Mutational analysis of a minibinder against a DUF91 domain-containing protein

The target, from a DUF91 domain-containing protein of Desulfonatronum, has the sequence: MTEYVEGKLLFRFTHGVTVCKYDDTKFYRSTMLRVEGTKAVDFMAVRPGSGAPGDLLLIEVKDLSGHESRNRQRLLSGRLVSEVVQKVRDSLSGLIAARRWDVPELRPFARALFHRDHSPRIQVILFLEERKSASQLFPYKRRLADQIQLLNNKLRPFRAEGKIFNSKTLPSSYGIRTTRRTQNTND

The starting design, an 89-residue minibinder, has the sequence: MKNYDKDFDKIKLLIKEQNLKKLRKVLKKFVKKIMKNAKKKDREEIVLDFKAYLERLFNNSDASPEIKKRLKKLFKEIVKFAKKEAKKD

The target site has two parts. One runs from Arg72 to Arg79 and includes Gln73, Leu76 and Ser77. The other comprises a loop, Ser135 to Phe138, and a helix bearing Arg142, Asp146, Gln149, Leu150 and Asn153. The binder lays its helix 3 across both parts, while its helix 1 meets the target around Phe138 and Arg142. Every structure and binding outcome described here is a computational prediction, and none is a measurement. Each mutant is built on, and compared with, the best design so far, called the parent.

1. On this prediction, E45D/L48I/D49H makes binding weaker. In the parent, Asp49 on helix 3 forms a salt bridge with target Arg72 and hydrogen bonds with Gln73 and Ser135. Histidine gives these up and only rests against the target. The shorter Asp45 keeps its bridge to Arg72 but no longer lies along it, and position 48 remains peripheral. The binder's Asp42 and Ile46 also lose target Gln136. Removing the Asp49 network is a plausible cause, though no mutation is isolated. The parent is kept.

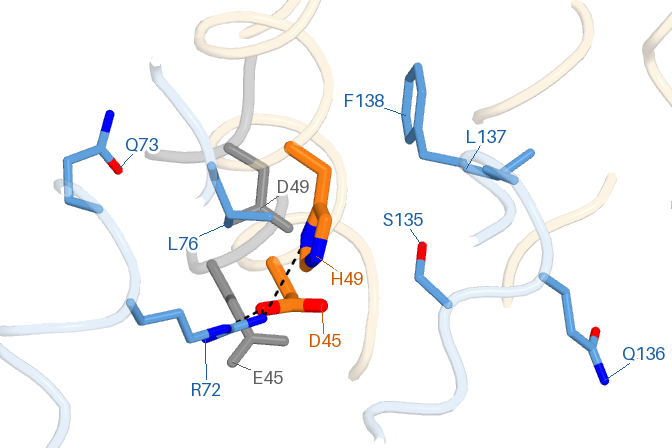
D49H and E45D near target Arg72, Gln73, Leu76 and Ser135 to Phe138, with old side chains in gray, new ones in orange and target residues in blue. The close-ups each come from a single predicted structure, whose polar contacts are dashed; only those that persist from model to model count as bonds in the text.

2. Provided R56L is present, the binder's hold on the target is predicted to tighten. Arg56, on helix 3, hydrogen-bonds to the target backbone at Leu76 and Ser77 and forms a salt bridge with Asp146. Leucine trades these for close contact with Ser77 and Asp146, and the binder's Asp49 now touches target Phe138. A compact nonpolar side chain may fit here at less cost than arginine, which must shed water and lose flexibility beside an arginine-rich surface. This mutant becomes the parent.

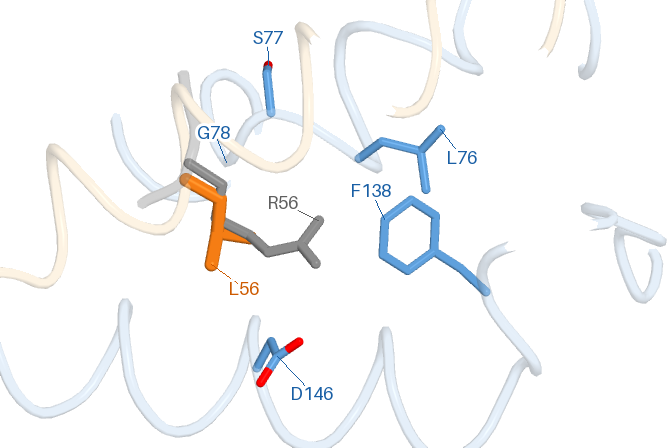
R56L beside target Leu76, Ser77, Gly78, Phe138 and Asp146.

3. Following A38K/E55L/N60Q, predicted binding is reduced. On helix 3, Leu55 still meets target Ser77 but cannot keep the glutamate's salt bridge to Arg79. Gln60 stays against target Leu150 and bonds to the backbone of Asp146, giving up the asparagine's contacts with Gln149 and Asn153. Loop position 38 only grazes target Gln136, before and after. The loss at either 55 or 60 could be responsible, and the mutations are discarded.

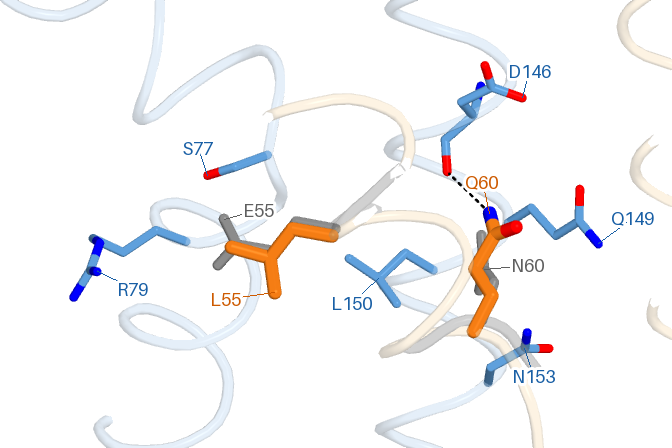
N60Q and E55L with target Ser77, Arg79, Asp146, Gln149, Leu150 and Asn153.

4. On this prediction, M1A/D42H/L48N leaves binding about the same. His42, on helix 3, loses the aspartate's hydrogen bond to target Gln136 and hardly reaches that residue. Position 1 has no stable contact in either design, and position 48 only brushes target Gln73. The bond to Gln136 therefore seems dispensable, as exposed hydrogen bonds that compete with water often are. The parent stands.

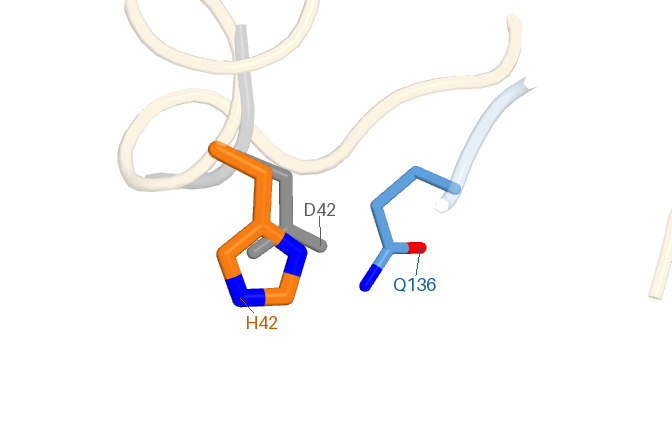
D42H next to target Gln136.

5. With F8L/I46H/S64P present, the modelled hold on the target tightens. Leu8, on helix 1, keeps the phenylalanine's contacts with target Phe138 and Arg142 but not Leu137. His46, on helix 3, lies against target Gln136 and Leu137 as isoleucine did, and loop position 64 stays clear of the interface. The binder's Tyr53 gains a hydrogen bond to target Asp146, while Asp42 loses its bond to Gln136. The new bond may help, and proline may stiffen the loop, but no single mutation can be credited. All three are carried forward.

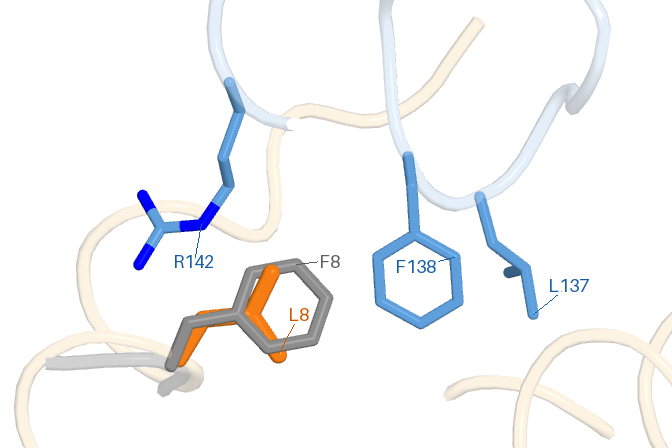
F8L facing target Leu137, Phe138 and Arg142.

6. Following N60M, predicted binding is essentially unaltered. Methionine keeps the contacts with target Gln149 and Leu150 but forfeits the hydrogen bond to Asn153, while the binder's Leu56 now reaches Leu150 too. Added nonpolar contact apparently offsets the lost bond. The parent retains Asn60.

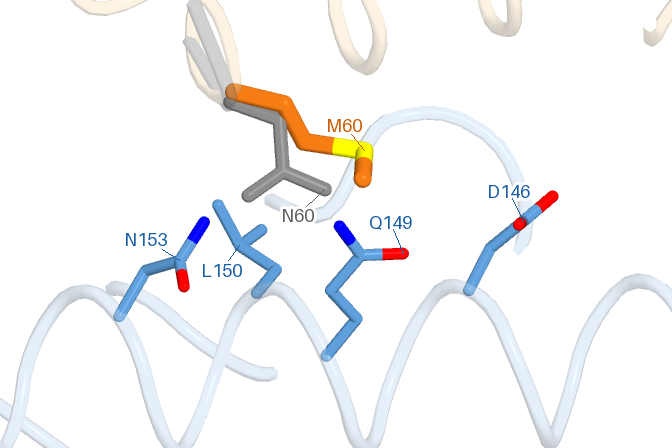
N60M among target Asp146, Gln149, Leu150 and Asn153.

7. On this prediction, L48A/N60M/K73A makes little difference to binding. Met60 again lies on target Gln149 and Leu150 without the bond to Asn153. Ala48, like leucine, scarcely meets target Gln73, and binder position 73, on helix 4, has no lasting contact with either side chain. Trimming these outlying residues seems to cost little, but the mutant is not adopted.

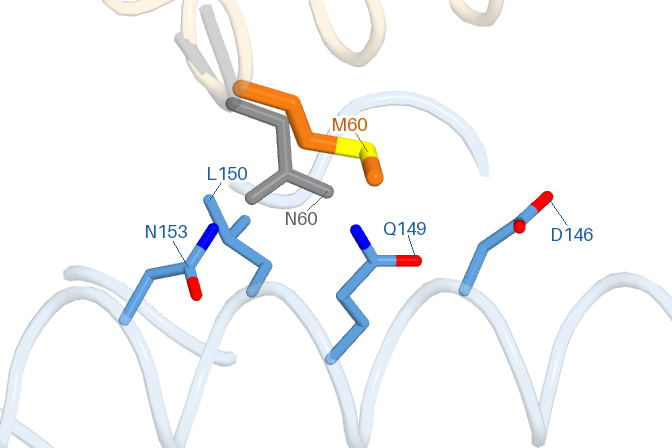
N60M, from the L48A/N60M/K73A mutant, with target Asp146, Gln149, Leu150 and Asn153.

8. With E45W/Y53H/N60V present, the binder's hold is expected to loosen. Each of these helix 3 mutations removes a polar link. Trp45 lies against target Arg72 without a salt bridge, the shorter His53 keeps Phe138 but loses Asp146, and Val60 touches Gln149 and Leu150 without bonding to Asn153. The binder's Asp49 and Ala52 also lose target Gln73. Since the Asn153 bond was expendable in mutant 6, suspicion falls more on positions 45 and 53, or on valine's poor fit to a helix. The parent is unchanged.

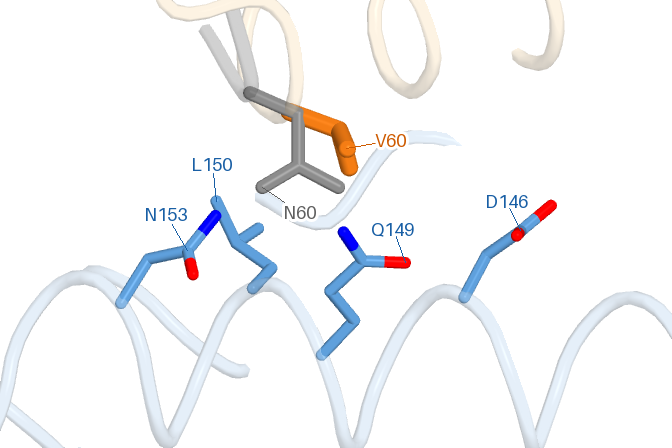
N60V against target Asp146, Gln149, Leu150 and Asn153.

9. Following N59D, computed binding stays much as it was. Asn59, on helix 3, only skims target Ser77 and Leu150, whereas aspartate settles against Leu150. The binder's Asp5 gains a hydrogen bond involving the backbone with target Arg142, and Glu55 loses contact with Ser77. These shifts appear to balance, and the parent remains.

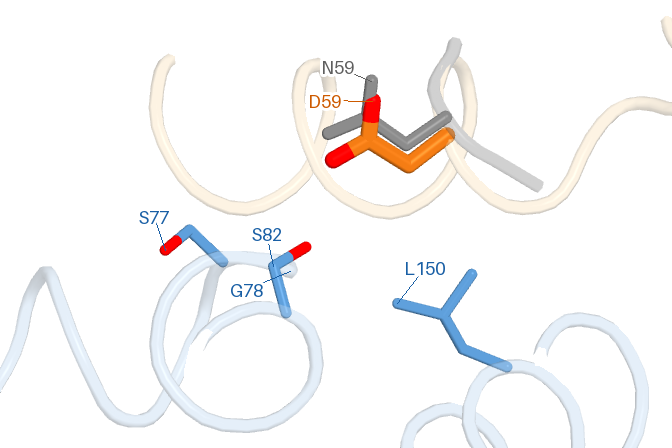
N59D near target Ser77, Gly78, Ser82 and Leu150.

10. On this prediction, D5Y/H46M/N59L weakens binding. On helix 1, Tyr5 lies against target Pro139 and Arg142 but sacrifices the salt bridge to that arginine, which the binder's Leu8 also stops touching. Met46 keeps target Leu137 and loses Gln136. Leu59 meets target Leu150, and the binder's Asn60 gains bonds to the target backbone. The poorer grip on Arg142 is a reasonable, unisolated explanation. None of the mutations is kept.

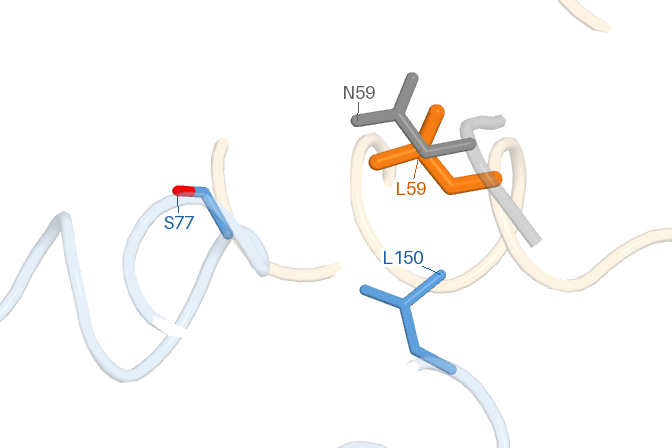
N59L beside target Ser77 and Leu150.

11. Provided L54M/N59D/N60M is present, the predicted hold tightens. Asp59 rests on target Leu150, and Met60 spans Asp146, Gln149 and Leu150 while giving up the bond to Asn153. Binder Lys12 gains a hydrogen bond to target Gln149, and Asp5 and Tyr53 gain backbone-mediated bonds with Arg142, although Ala52 loses Gln73 and Glu55 loses Ser77. N59D and N60M were each neutral alone, so the gain presumably comes from their combination or from Met54, which makes no stable target contact but might adjust the binder's core. This mutant is the new parent.

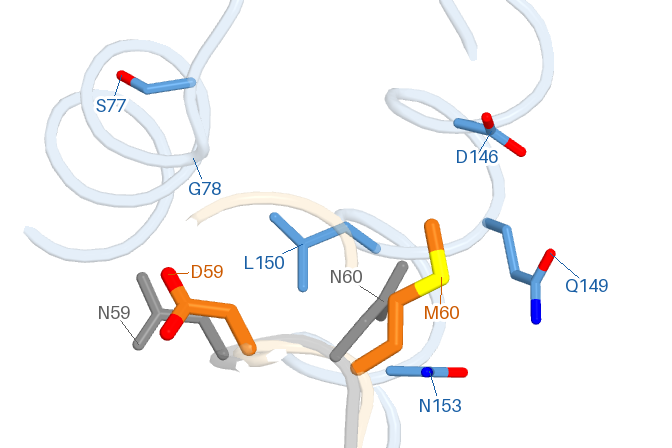
N60M and N59D with target Ser77, Gly78, Asp146, Gln149, Leu150 and Asn153.

12. Following A52I, predicted binding is greatly reduced. Ala52, on helix 3, sits against target Leu76 and Ser77. Isoleucine keeps both and adds Gln73, yet the binder's Tyr53 loses target Arg143 and its bond to the Arg142 backbone, and Leu56 loses Asp146. The bulky, branched side chain probably acts as a wedge, lifting its neighbours off the target helix. Alanine is retained.

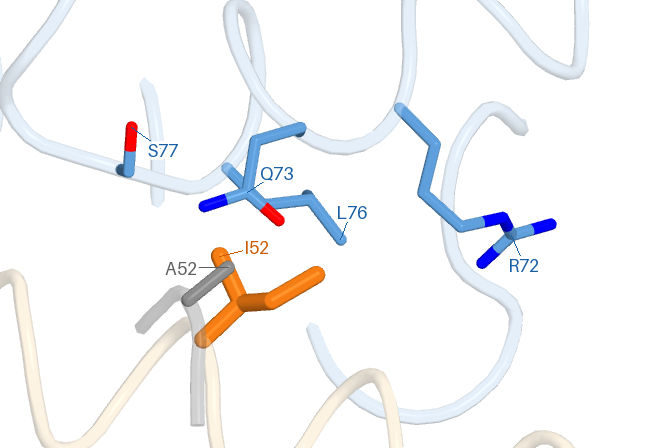
A52I facing target Arg72, Gln73, Leu76 and Ser77.

13. On this prediction, E45Q/L56M/M60D leaves binding roughly level. Gln45 touches target Arg72 without a salt bridge, while Met56 extends the leucine's contacts to Gly78 and Gln147. Asp60 leaves target Asp146, stays on Leu150 and hydrogen-bonds to Gln149 and Asn153, and the binder's Asp59 gains a salt bridge to target Lys154. Gains may be cancelling losses, but position 60 evidently need not be nonpolar. The parent is kept.

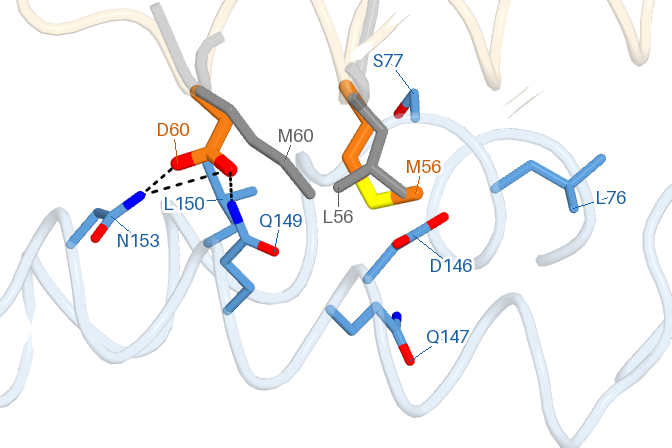
L56M and M60D among target Leu76, Ser77, Asp146, Gln147, Gln149, Leu150 and Asn153.

14. With M60A present, the modelled hold loosens. Alanine still touches target Leu150 but is too short for Asp146 and Gln149. A backbone-mediated bond with Asn153, and a new salt bridge from binder Asp62 to target Arg156, do not compensate. Asparagine, aspartate and methionine all reach Gln149, which suggests that reach matters more here than polarity. Met60 stays.

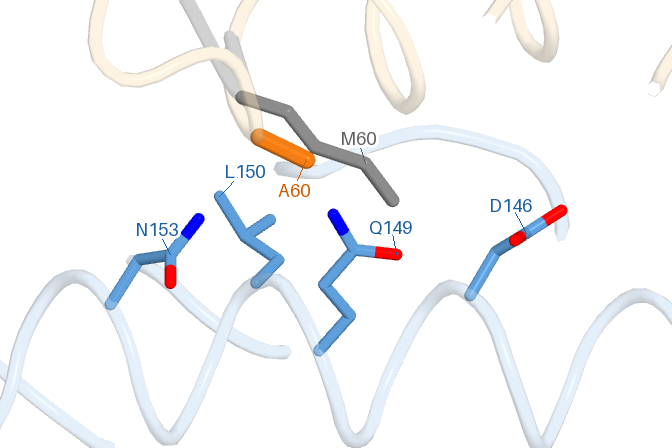
M60A opposite target Asp146, Gln149, Leu150 and Asn153.

15. Following A52H/L56T/M60L, computed binding is reduced. His52 gains target Gln73 and loses Ser77. Thr56 hydrogen-bonds to the target backbone from Leu76 to Gly78 but leaves Asp146 and Leu150, while Leu60 preserves the methionine's contacts. Binder Tyr53 loses its Arg142 backbone bond and its close fit against Asp146, and Lys12 loses its bond to Gln149. The pattern recalls A52I and points to bulk at 52, though the polar Thr56 may share the blame. The mutant is set aside.

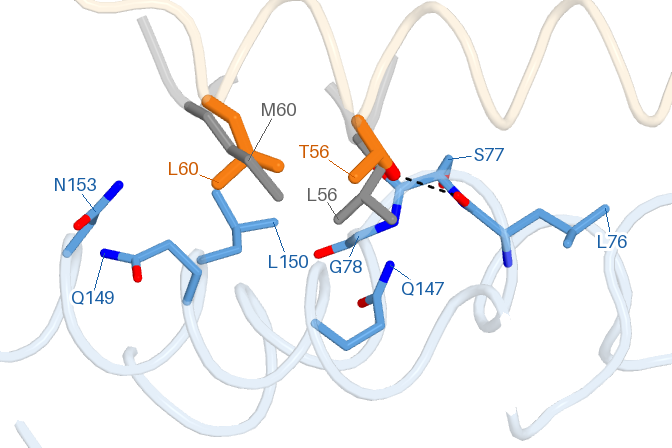
L56T and M60L with target Leu76, Ser77, Gly78, Gln147, Gln149, Leu150 and Asn153.

The best design overall is mutant 11, which carries F8L/I46H/L54M/R56L/N59D/N60M/S64P. It is predicted to bind far better than the starting design, through a confidently modelled interface.

Its sequence is: MKNYDKDLDKIKLLIKEQNLKKLRKVLKKFVKKIMKNAKKKDREEHVLDFKAYMELLFDMSDAPPEIKKRLKKLFKEIVKFAKKEAKKD

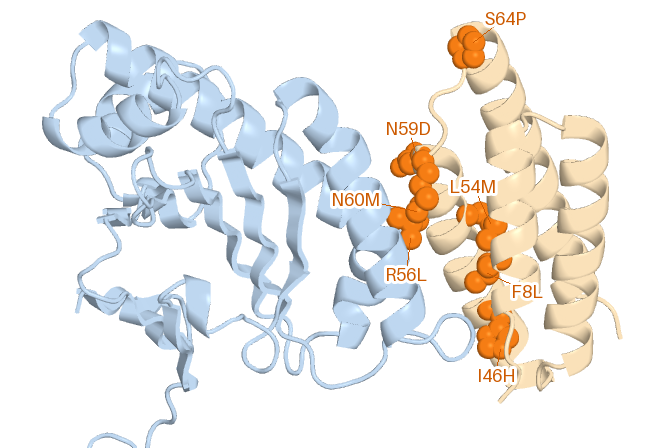
The final complex, with the target in pale blue, the binder in pale orange and the side chains that differ from the start as orange spheres.

The predictions favor a binder whose helix 3 lies close across both parts of the site. The clearest evidence, from single mutations, supports a small alanine at 52 against target Leu76 and Ser77, leucine rather than arginine at 56, and a side chain at 60 long enough to engage target Gln149 as well as Leu150. Combined mutants suggest keeping Tyr53 for target Phe138 and Asp146, Asp49 for Arg72 and Ser135, and Asp5 for Arg142, which the binder's Asp9 and Leu8 also contact. Binder Lys12 complements target Asp146, while positions 42 and 48 appear tolerant. The predictions argue against bulk at 52, truncation at 60 and, less firmly, trading the acids at 5 and 49 for aromatic rings.